Redesigning a minibinder against a DUF721 domain-containing protein

The target is a DUF721 domain-containing protein from Bacteroidota.

Target sequence: MPKRTTNNQSLRQVIEELIEAYRLSDKLNQARVISLWDNVVGKMIARDTTHLYIKHKTLYVKLNSPALREELRYAKSKLIKSLNKAAGAEVIEDIAFI

Starting binder: SEKLTSDEAVELGKLLLKIADEIDEVGFEKMSKADQKKFYIKIMGPLKKHHEEIGKMEIYQDVKKTIANHAESQGIDTNVDDEIDKAAENQ

Modelled complex:
């Protein structure tokens, strides 16, 4: 049962407690990383990306171009930092280019 | 005891974040009690529809009870299931 309180909680605080009670933050953060991919990598790489998903703190990225896939492997550490910074949380620990 | 899949949890999270943004945008705390009541009913529609679609109405009832308890603490009666049903149908 969510906390029922005699303090003067705002409705916004109640909504935030619901997010916590159902442990939605990790799922929302994962969705945020995926939604920010295009902005972080730019139009050319975004257009080449056919599939994105997160599993066990690894972002799986499917690219059409083998040359782009190889290039991005060299930038993996920078991409992890950029995506987590843009999302505002430590969401991913690794990227797997497939 | 019901459990949300990852996609179901993301959708619930997006609905709740949108509601949080709407609370700030409308200035909920400065609204009349009549307008606050309308707002409580408005936000329950999408939540009910989501949980009907995924077949997890026990979670919806917990969410509804939590929000209704807050409204009651503010002197607002939100025991208006008919109006919530109509709001859900319009989603």
């Amino acid at each position: 049962m969510p906390k029922r309180t005699t303090n003067n909680q705002s409705l916004r605080q109640v909504i935030e407690e619901l997010i916590e009670a159902y442990r939605l933050s990790d799922k929302l953060n994962q969705a945020r990383v995926i939604s920010l991919w295009d902005n972080v990598v730019g139009k050319m790489i975004a257009r080449d990306t056919t599939h994105l998903y997160i599993k066990h703190k690894t972002l799986y990225v499917k690219l059409n171009s083998p040359a782009l896939r190889e290039e991005l492997r060299y930038a993996k550490s920078k991409l992890i930092k950029s995506l987590n910074k843009a999302a505002g949380a430590e969401v991913i620990e690794d990227i797997a280019f497939i | 005891s019901e459990k949300l899949t990852s996609d179901e949890a993301v959708e619930l999270g997006k609905l709740l974040l949108k509601i949080a943004d709407e609370i700030d945008e409308v200035g909920f705390e400065k609204m009349s009690k009549a307008d606050q009541k309308k707002f409580y009913i408005k936000i329950m529609g999408p939540l009910k529809k989501h949980h009907e679609e995924i077949g997890k109405m026990e979670i919806y009832q917990d969410v509804k009870k939590t929000i209704a308890n807050h409204a009651e603490s503010q002197g607002i009666d939100t025991n208006v299931d008919d109006e919530i049903d109509k709001a859900a149908e319009n989603q």

Every structure and outcome here is a computer prediction, with nothing measured in the lab.

Round 1. L12I + N69Q changes a helix 1 leucine resting against target Leu24 and a helix 3 asparagine with no stable target contact. The variant is predicted to bind about as well as the starting design, which remains the current lead. Ile12 still meets target Leu24 and Gln69 finds no partner, so these conservative swaps seem tolerated.

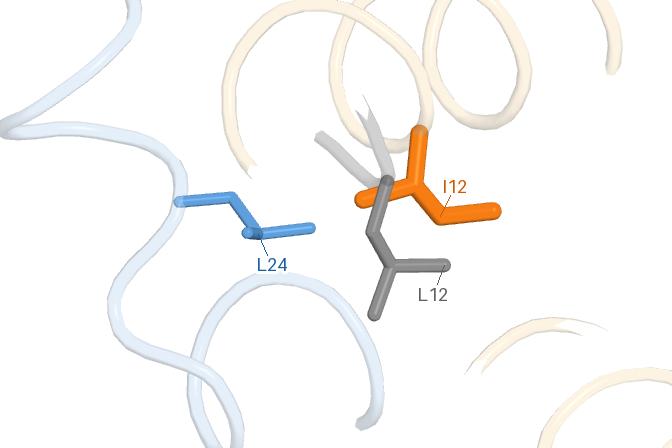
L12I beside target Leu24, with the old side chain gray, the new one orange and the target blue. Only one of the repeated predictions is pictured each time, with dashes for its possible hydrogen bonds; the text follows the consensus of the predictions, so the two can differ.

Round 2. K14V + I59R + V63L alters a lysine grazing target Leu28 and two helix 3 residues covering target Tyr22, with Val63 also reaching target Leu18. Predicted binding falls far below the current lead's. No reliable complex emerges, but putting charged arginine into a hydrophobic contact is a plausible cause.

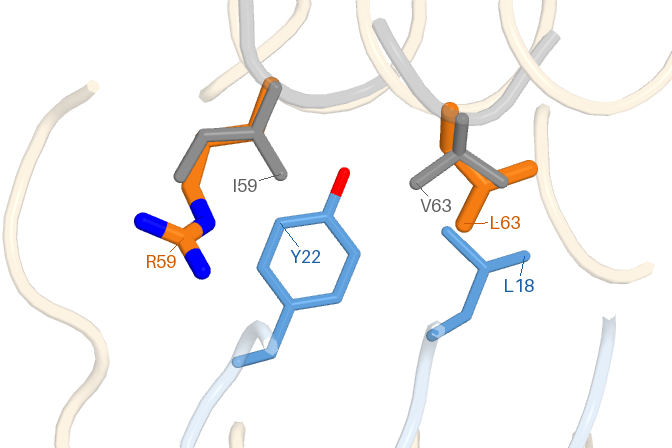
V63L and I59R with target Leu18 and Tyr22.

Round 3. K65Q + Q74M replaces two helix 3 residues, the lysine without a lasting contact and the glutamine just brushing target Gln9. The mutations leave modelled binding as it is and are not kept. Neither new side chain engages the target, suggesting both positions are peripheral.

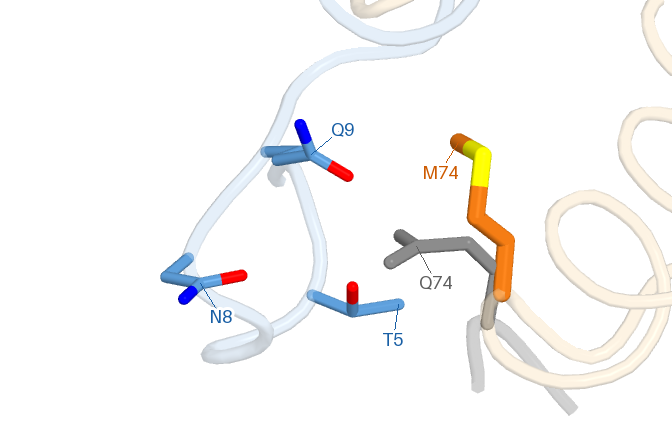
Q74M with target Thr5, Asn8 and Gln9.

Round 4. L12Y + L16Y + T66N changes the residues lying, respectively, against target Leu24, across target Ile15, Leu18 and Ile19, and against target Leu18. The expectation is much weaker binding. The binder has no dependable placement, though I suspect larger or more polar side chains fit this aliphatic surface poorly.

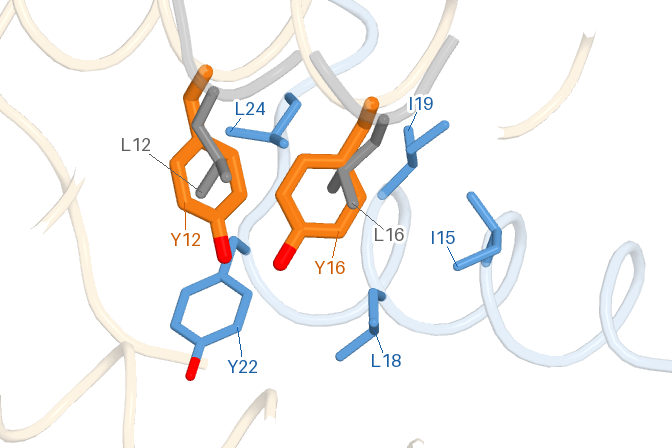
L16Y and L12Y, laid onto the earlier pose, with target Ile15, Leu18, Ile19, Tyr22 and Leu24.

Round 5. In L12F + A20L + H70F, the old leucine touches target Leu24, the alanine's backbone hydrogen-bonds to target Arg12, and the histidine bonds to the target's Gln9 backbone while covering its Ser10, Leu11 and Val14. The model suggests enhanced recognition, and this becomes the current lead. Phe12 adds target Tyr22, Leu20 keeps the backbone bond and spreads over target Arg12, Ile15 and Glu16, and Phe70 retains the packing without the hydrogen bond. Extra hydrophobic burial probably outweighs packing lost at binder Leu17, Asp24 and Tyr40, though no single mutation can be credited.

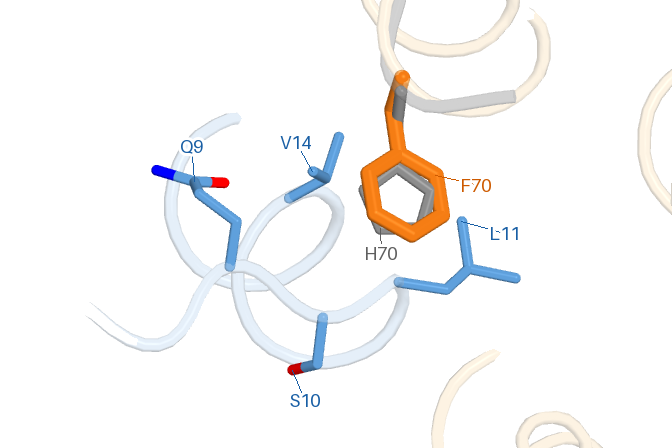
H70F with target Gln9, Ser10, Leu11 and Val14.

Round 6. S6V + A9I + I59L changes two helix 1 residues touching target Lys27, the serine also hydrogen-bonding to it, and the isoleucine on target Tyr22. Relative to the current lead, predicted binding is worse. Ile9 adds target Leu24 and Leu59 holds its contact, but Val6 disengages, binder Val10 trades target Lys27 and Ala31 for Leu28, and binder Val63 leaves target Leu18. The start of helix 1 may be less well seated.

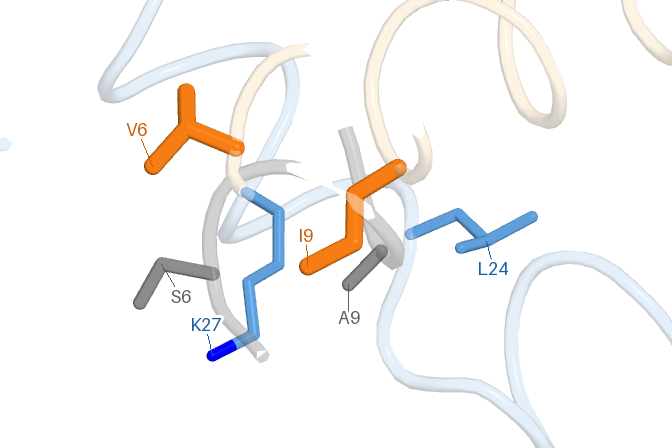
A9I and S6V with target Leu24 and Lys27.

Round 7. I23Y + I59A enlarges the isoleucine against target Leu11 and Arg12 and shortens the one against target Tyr22. This variant is predicted to bind less well. Tyr23 keeps both partners, but Ala59 hardly reaches the target's ring, and binder Ser6, Leu20 and Val63 shed some packing. Thinner hydrophobic coverage is a likely cost.

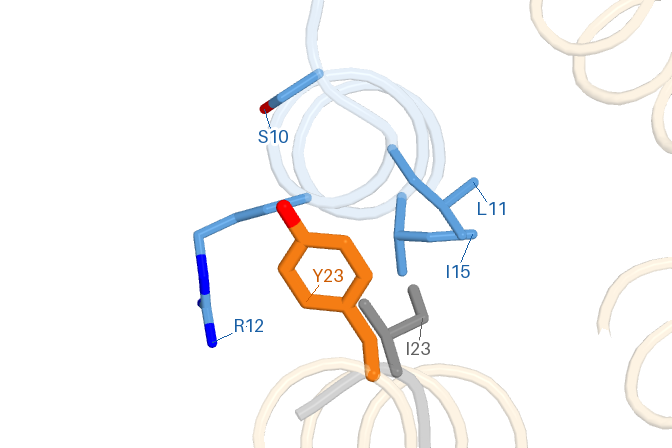
I23Y with target Ser10, Leu11, Arg12 and Ile15.

Round 8. L20N + I59W replaces the leucine spanning target Arg12, Ile15 and Glu16, and again the isoleucine on target Tyr22. The computed effect is reduced binding. Asn20 loses target Glu16 and the backbone hydrogen bond, while Trp59 keeps its partner. A polar amide may cover target Ile15 poorly, although the tryptophan's bulk could also contribute.

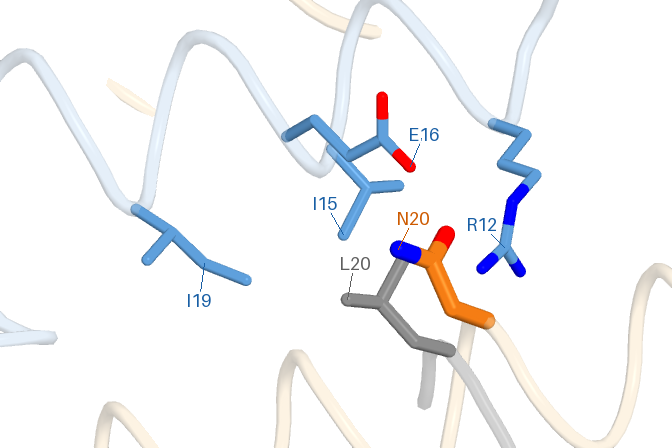
L20N with target Arg12, Ile15, Glu16 and Ile19.

Round 9. S6D + A9S + V26I changes the serine and alanine at target Lys27, plus a helix 1 valine with no regular partner. Together they sharply weaken modelled binding. Asp6 forms a salt bridge to that lysine, Ser9 stays against it, and binder Glu29 and Asp62 gain hydrogen bonds. However, binder Phe12, Leu16 and Ile19 lose target Tyr22, Leu18 and Ile15, respectively, and the polar gains apparently cannot compensate.

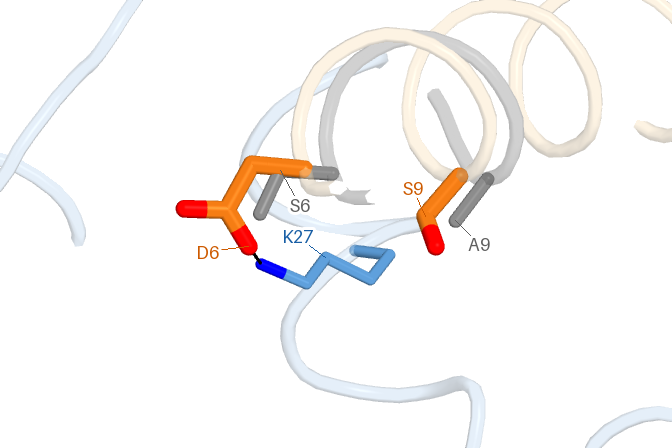
S6D and A9S with target Lys27, the old binder laid onto the new pose.

Round 10. G13W + F70W puts tryptophan in place of a helix 1 glycine skimming target Leu24 and Leu28, and of the phenylalanine over target Ser10, Leu11 and Val14. Binding is expected to be far weaker. Without a trustworthy pose, I can only infer that one or both indoles crowd the interface.

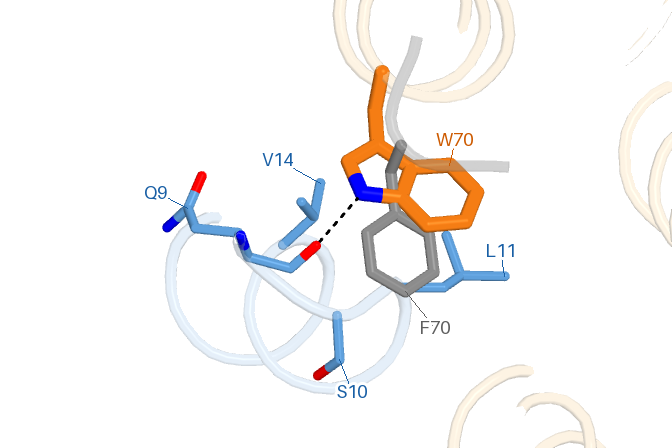
F70W with target Gln9, Ser10, Leu11 and Val14.

Round 11. A9E + F12Y + F39H alters the alanine at target Lys27, the ring on target Tyr22 and Leu24, and a helix 2 ring on target Leu11. The model suggests severely hindered recognition and settles on no convincing complex. All three mutations add polarity to packing positions, where shedding water may be costly.

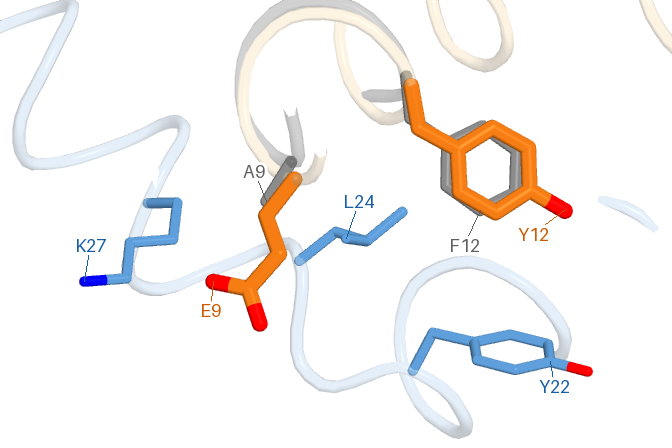
F12Y and A9E with target Tyr22, Leu24 and Lys27.

Round 12. S6W alone replaces the serine that touches and hydrogen-bonds to target Lys27. It is predicted to bind better than the current lead and takes its place. Trp6 lies along target Lys27, Gln30, Ala31 and Ile34, hydrogen-bonding to the glutamine. The gain belongs to this mutation, probably because the indole covers turns of target helix that serine cannot reach.

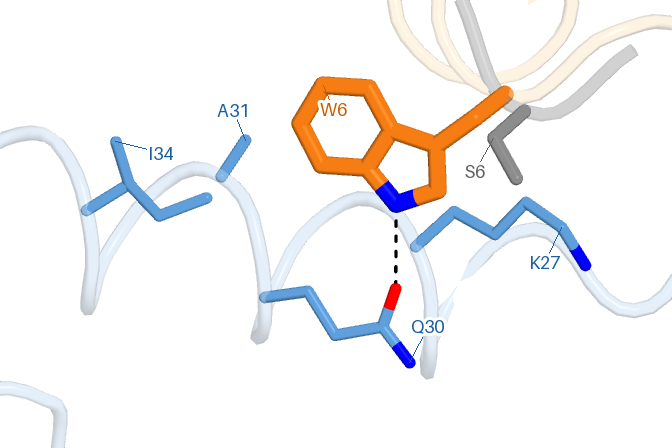
S6W with target Lys27, Gln30, Ala31 and Ile34.

Round 13. A9R + D62R + F70S changes the alanine at target Lys27, an aspartate at the edge of target Tyr22, and the ring covering target Ser10, Leu11 and Val14. The variant is predicted to bind far worse. Arg9 and Ser70 both hydrogen-bond to target backbone, and Arg62 remains marginal. But Ser70 packs only against target Val14 and binder Thr66 leaves target Leu18, so lost burial plausibly dominates.

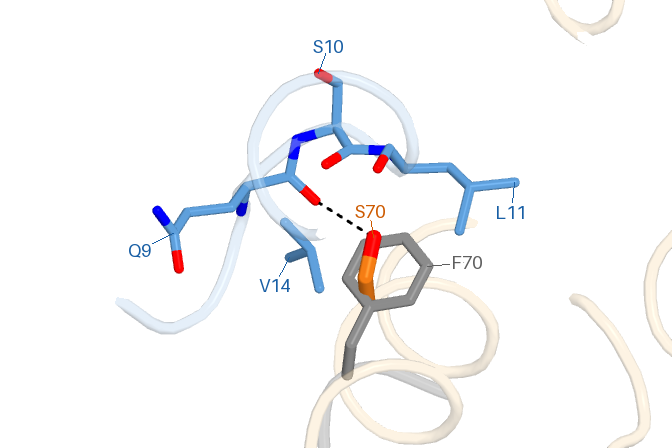
F70S with target Gln9, Ser10, Leu11 and Val14.

Round 14. A9I + I43K + F70Y revisits the same alanine and ring, along with a helix 2 isoleucine lightly touching target Leu11. Computed binding drops steeply against the current lead. Ile9 adds target Leu24, Tyr70 keeps the packing and bonds to the target's Leu11 backbone, and Lys43 makes no stable contact. These contacts do not explain so large a loss.

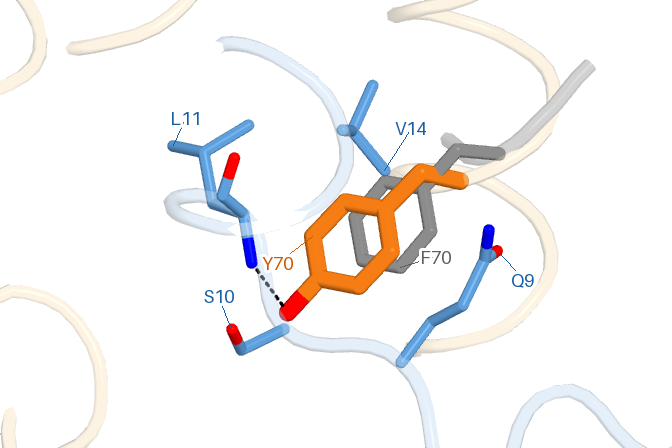
F70Y with target Gln9, Ser10, Leu11 and Val14.

Round 15. E29L replaces a loop glutamate that only grazes target Ser10. This greatly weakens predicted binding. Leu29 finds no partner, and despite new backbone hydrogen bonds involving target Arg12, binder Asp24 loses its salt bridge to that arginine and binder Phe28 leaves target Leu11. The glutamate may help indirectly, by positioning the loop.

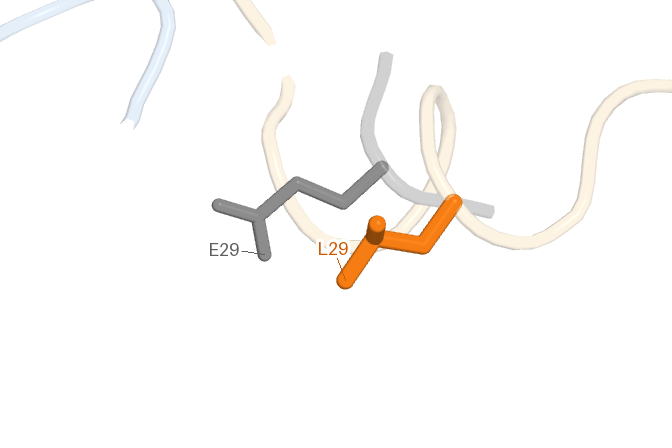
E29L, the old binder laid onto the new pose, with no target residue near enough to draw.

Round 16. A9S + H51F changes the alanine against target Lys27 and a helix 2 histidine with no persistent target contact. Binding is expected to strengthen, and the variant becomes the current lead. Ser9 keeps the same partner, Phe51 has none, and binder Val63 loses target Leu18, so the contacts leave the gain unexplained. Since A9S also appears in round 9, it is no guarantee of improvement.

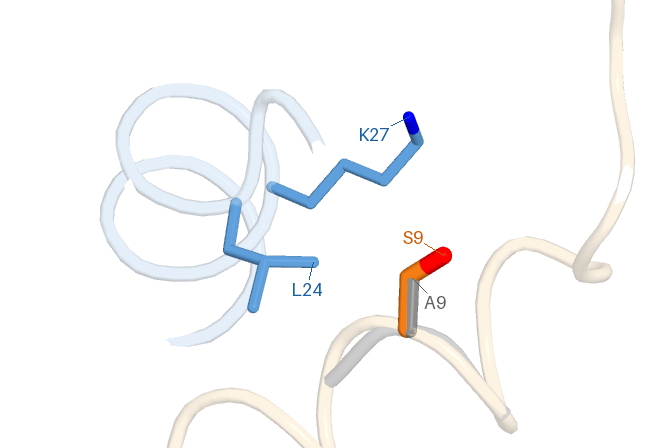
A9S with target Leu24 and Lys27.

Round 17. G13Y + L20Q + V63I changes the glycine near target Leu24 and Leu28, the leucine over target Arg12, Ile15 and Glu16, and the valine on target Tyr22. The model suggests much poorer recognition. Tyr13 reaches target Ile19, Leu24, Ser25 and Leu28, Gln20 adds hydrogen bonds, and Ile63 regains target Leu18. Yet binder Val10 loses target Lys27 and Ala31, and binder Leu17 loses target Leu28, as though the tyrosine wedges helix 1 out of position.

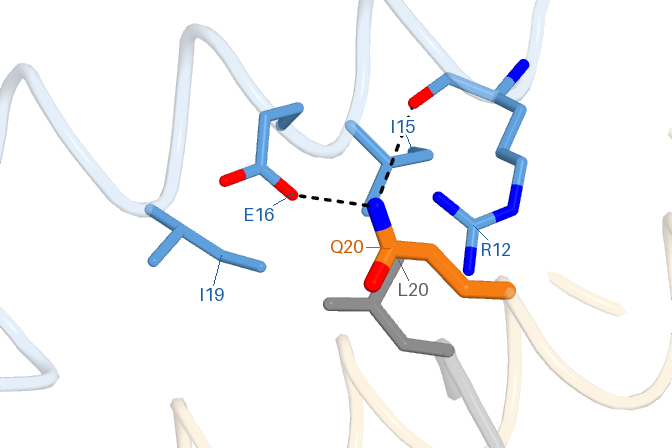
L20Q with target Arg12, Ile15, Glu16 and Ile19.

The best design comes from round 16, carries S6W + A9S + L12F + A20L + H51F + H70F, and is predicted to bind far better than the start.

Final binder: SEKLTWDESVEFGKLLLKILDEIDEVGFEKMSKADQKKFYIKIMGPLKKHFEEIGKMEIYQDVKKTIANFAESQGIDTNVDDEIDKAAENQ

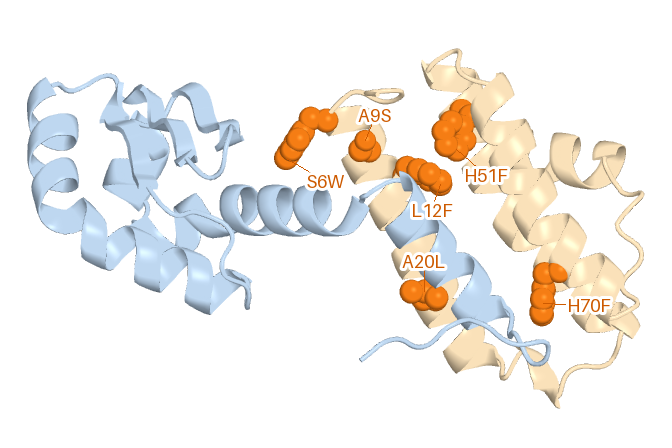
The final complex, with the target pale blue, the binder pale orange and the mutated side chains as orange spheres.

The predictions favor broad hydrophobic coverage of the target's helical surface from Leu11 to Ile34. On the binder, aliphatic Leu16, Ile19, Leu20 and Ile67 surround target Ile15, while Ile23, Phe28, Phe39 and Phe70 gather around target Leu11. Binder Phe12, Ile59 and Val63 cover target Tyr22, and binder Asp24 pairs with target Arg12. Tryptophan at binder position 6 is the only gain isolated by a single mutation.

They also favor keeping the binder's Glu29 and, on the less certain evidence of combined mutations, small residues at 9 and 13, leucine at 20, isoleucine at 59, and phenylalanine rather than tyrosine at 12 and 70. They discourage crowding those small positions and trading hydrophobic packing for extra hydrogen bonds or salt bridges.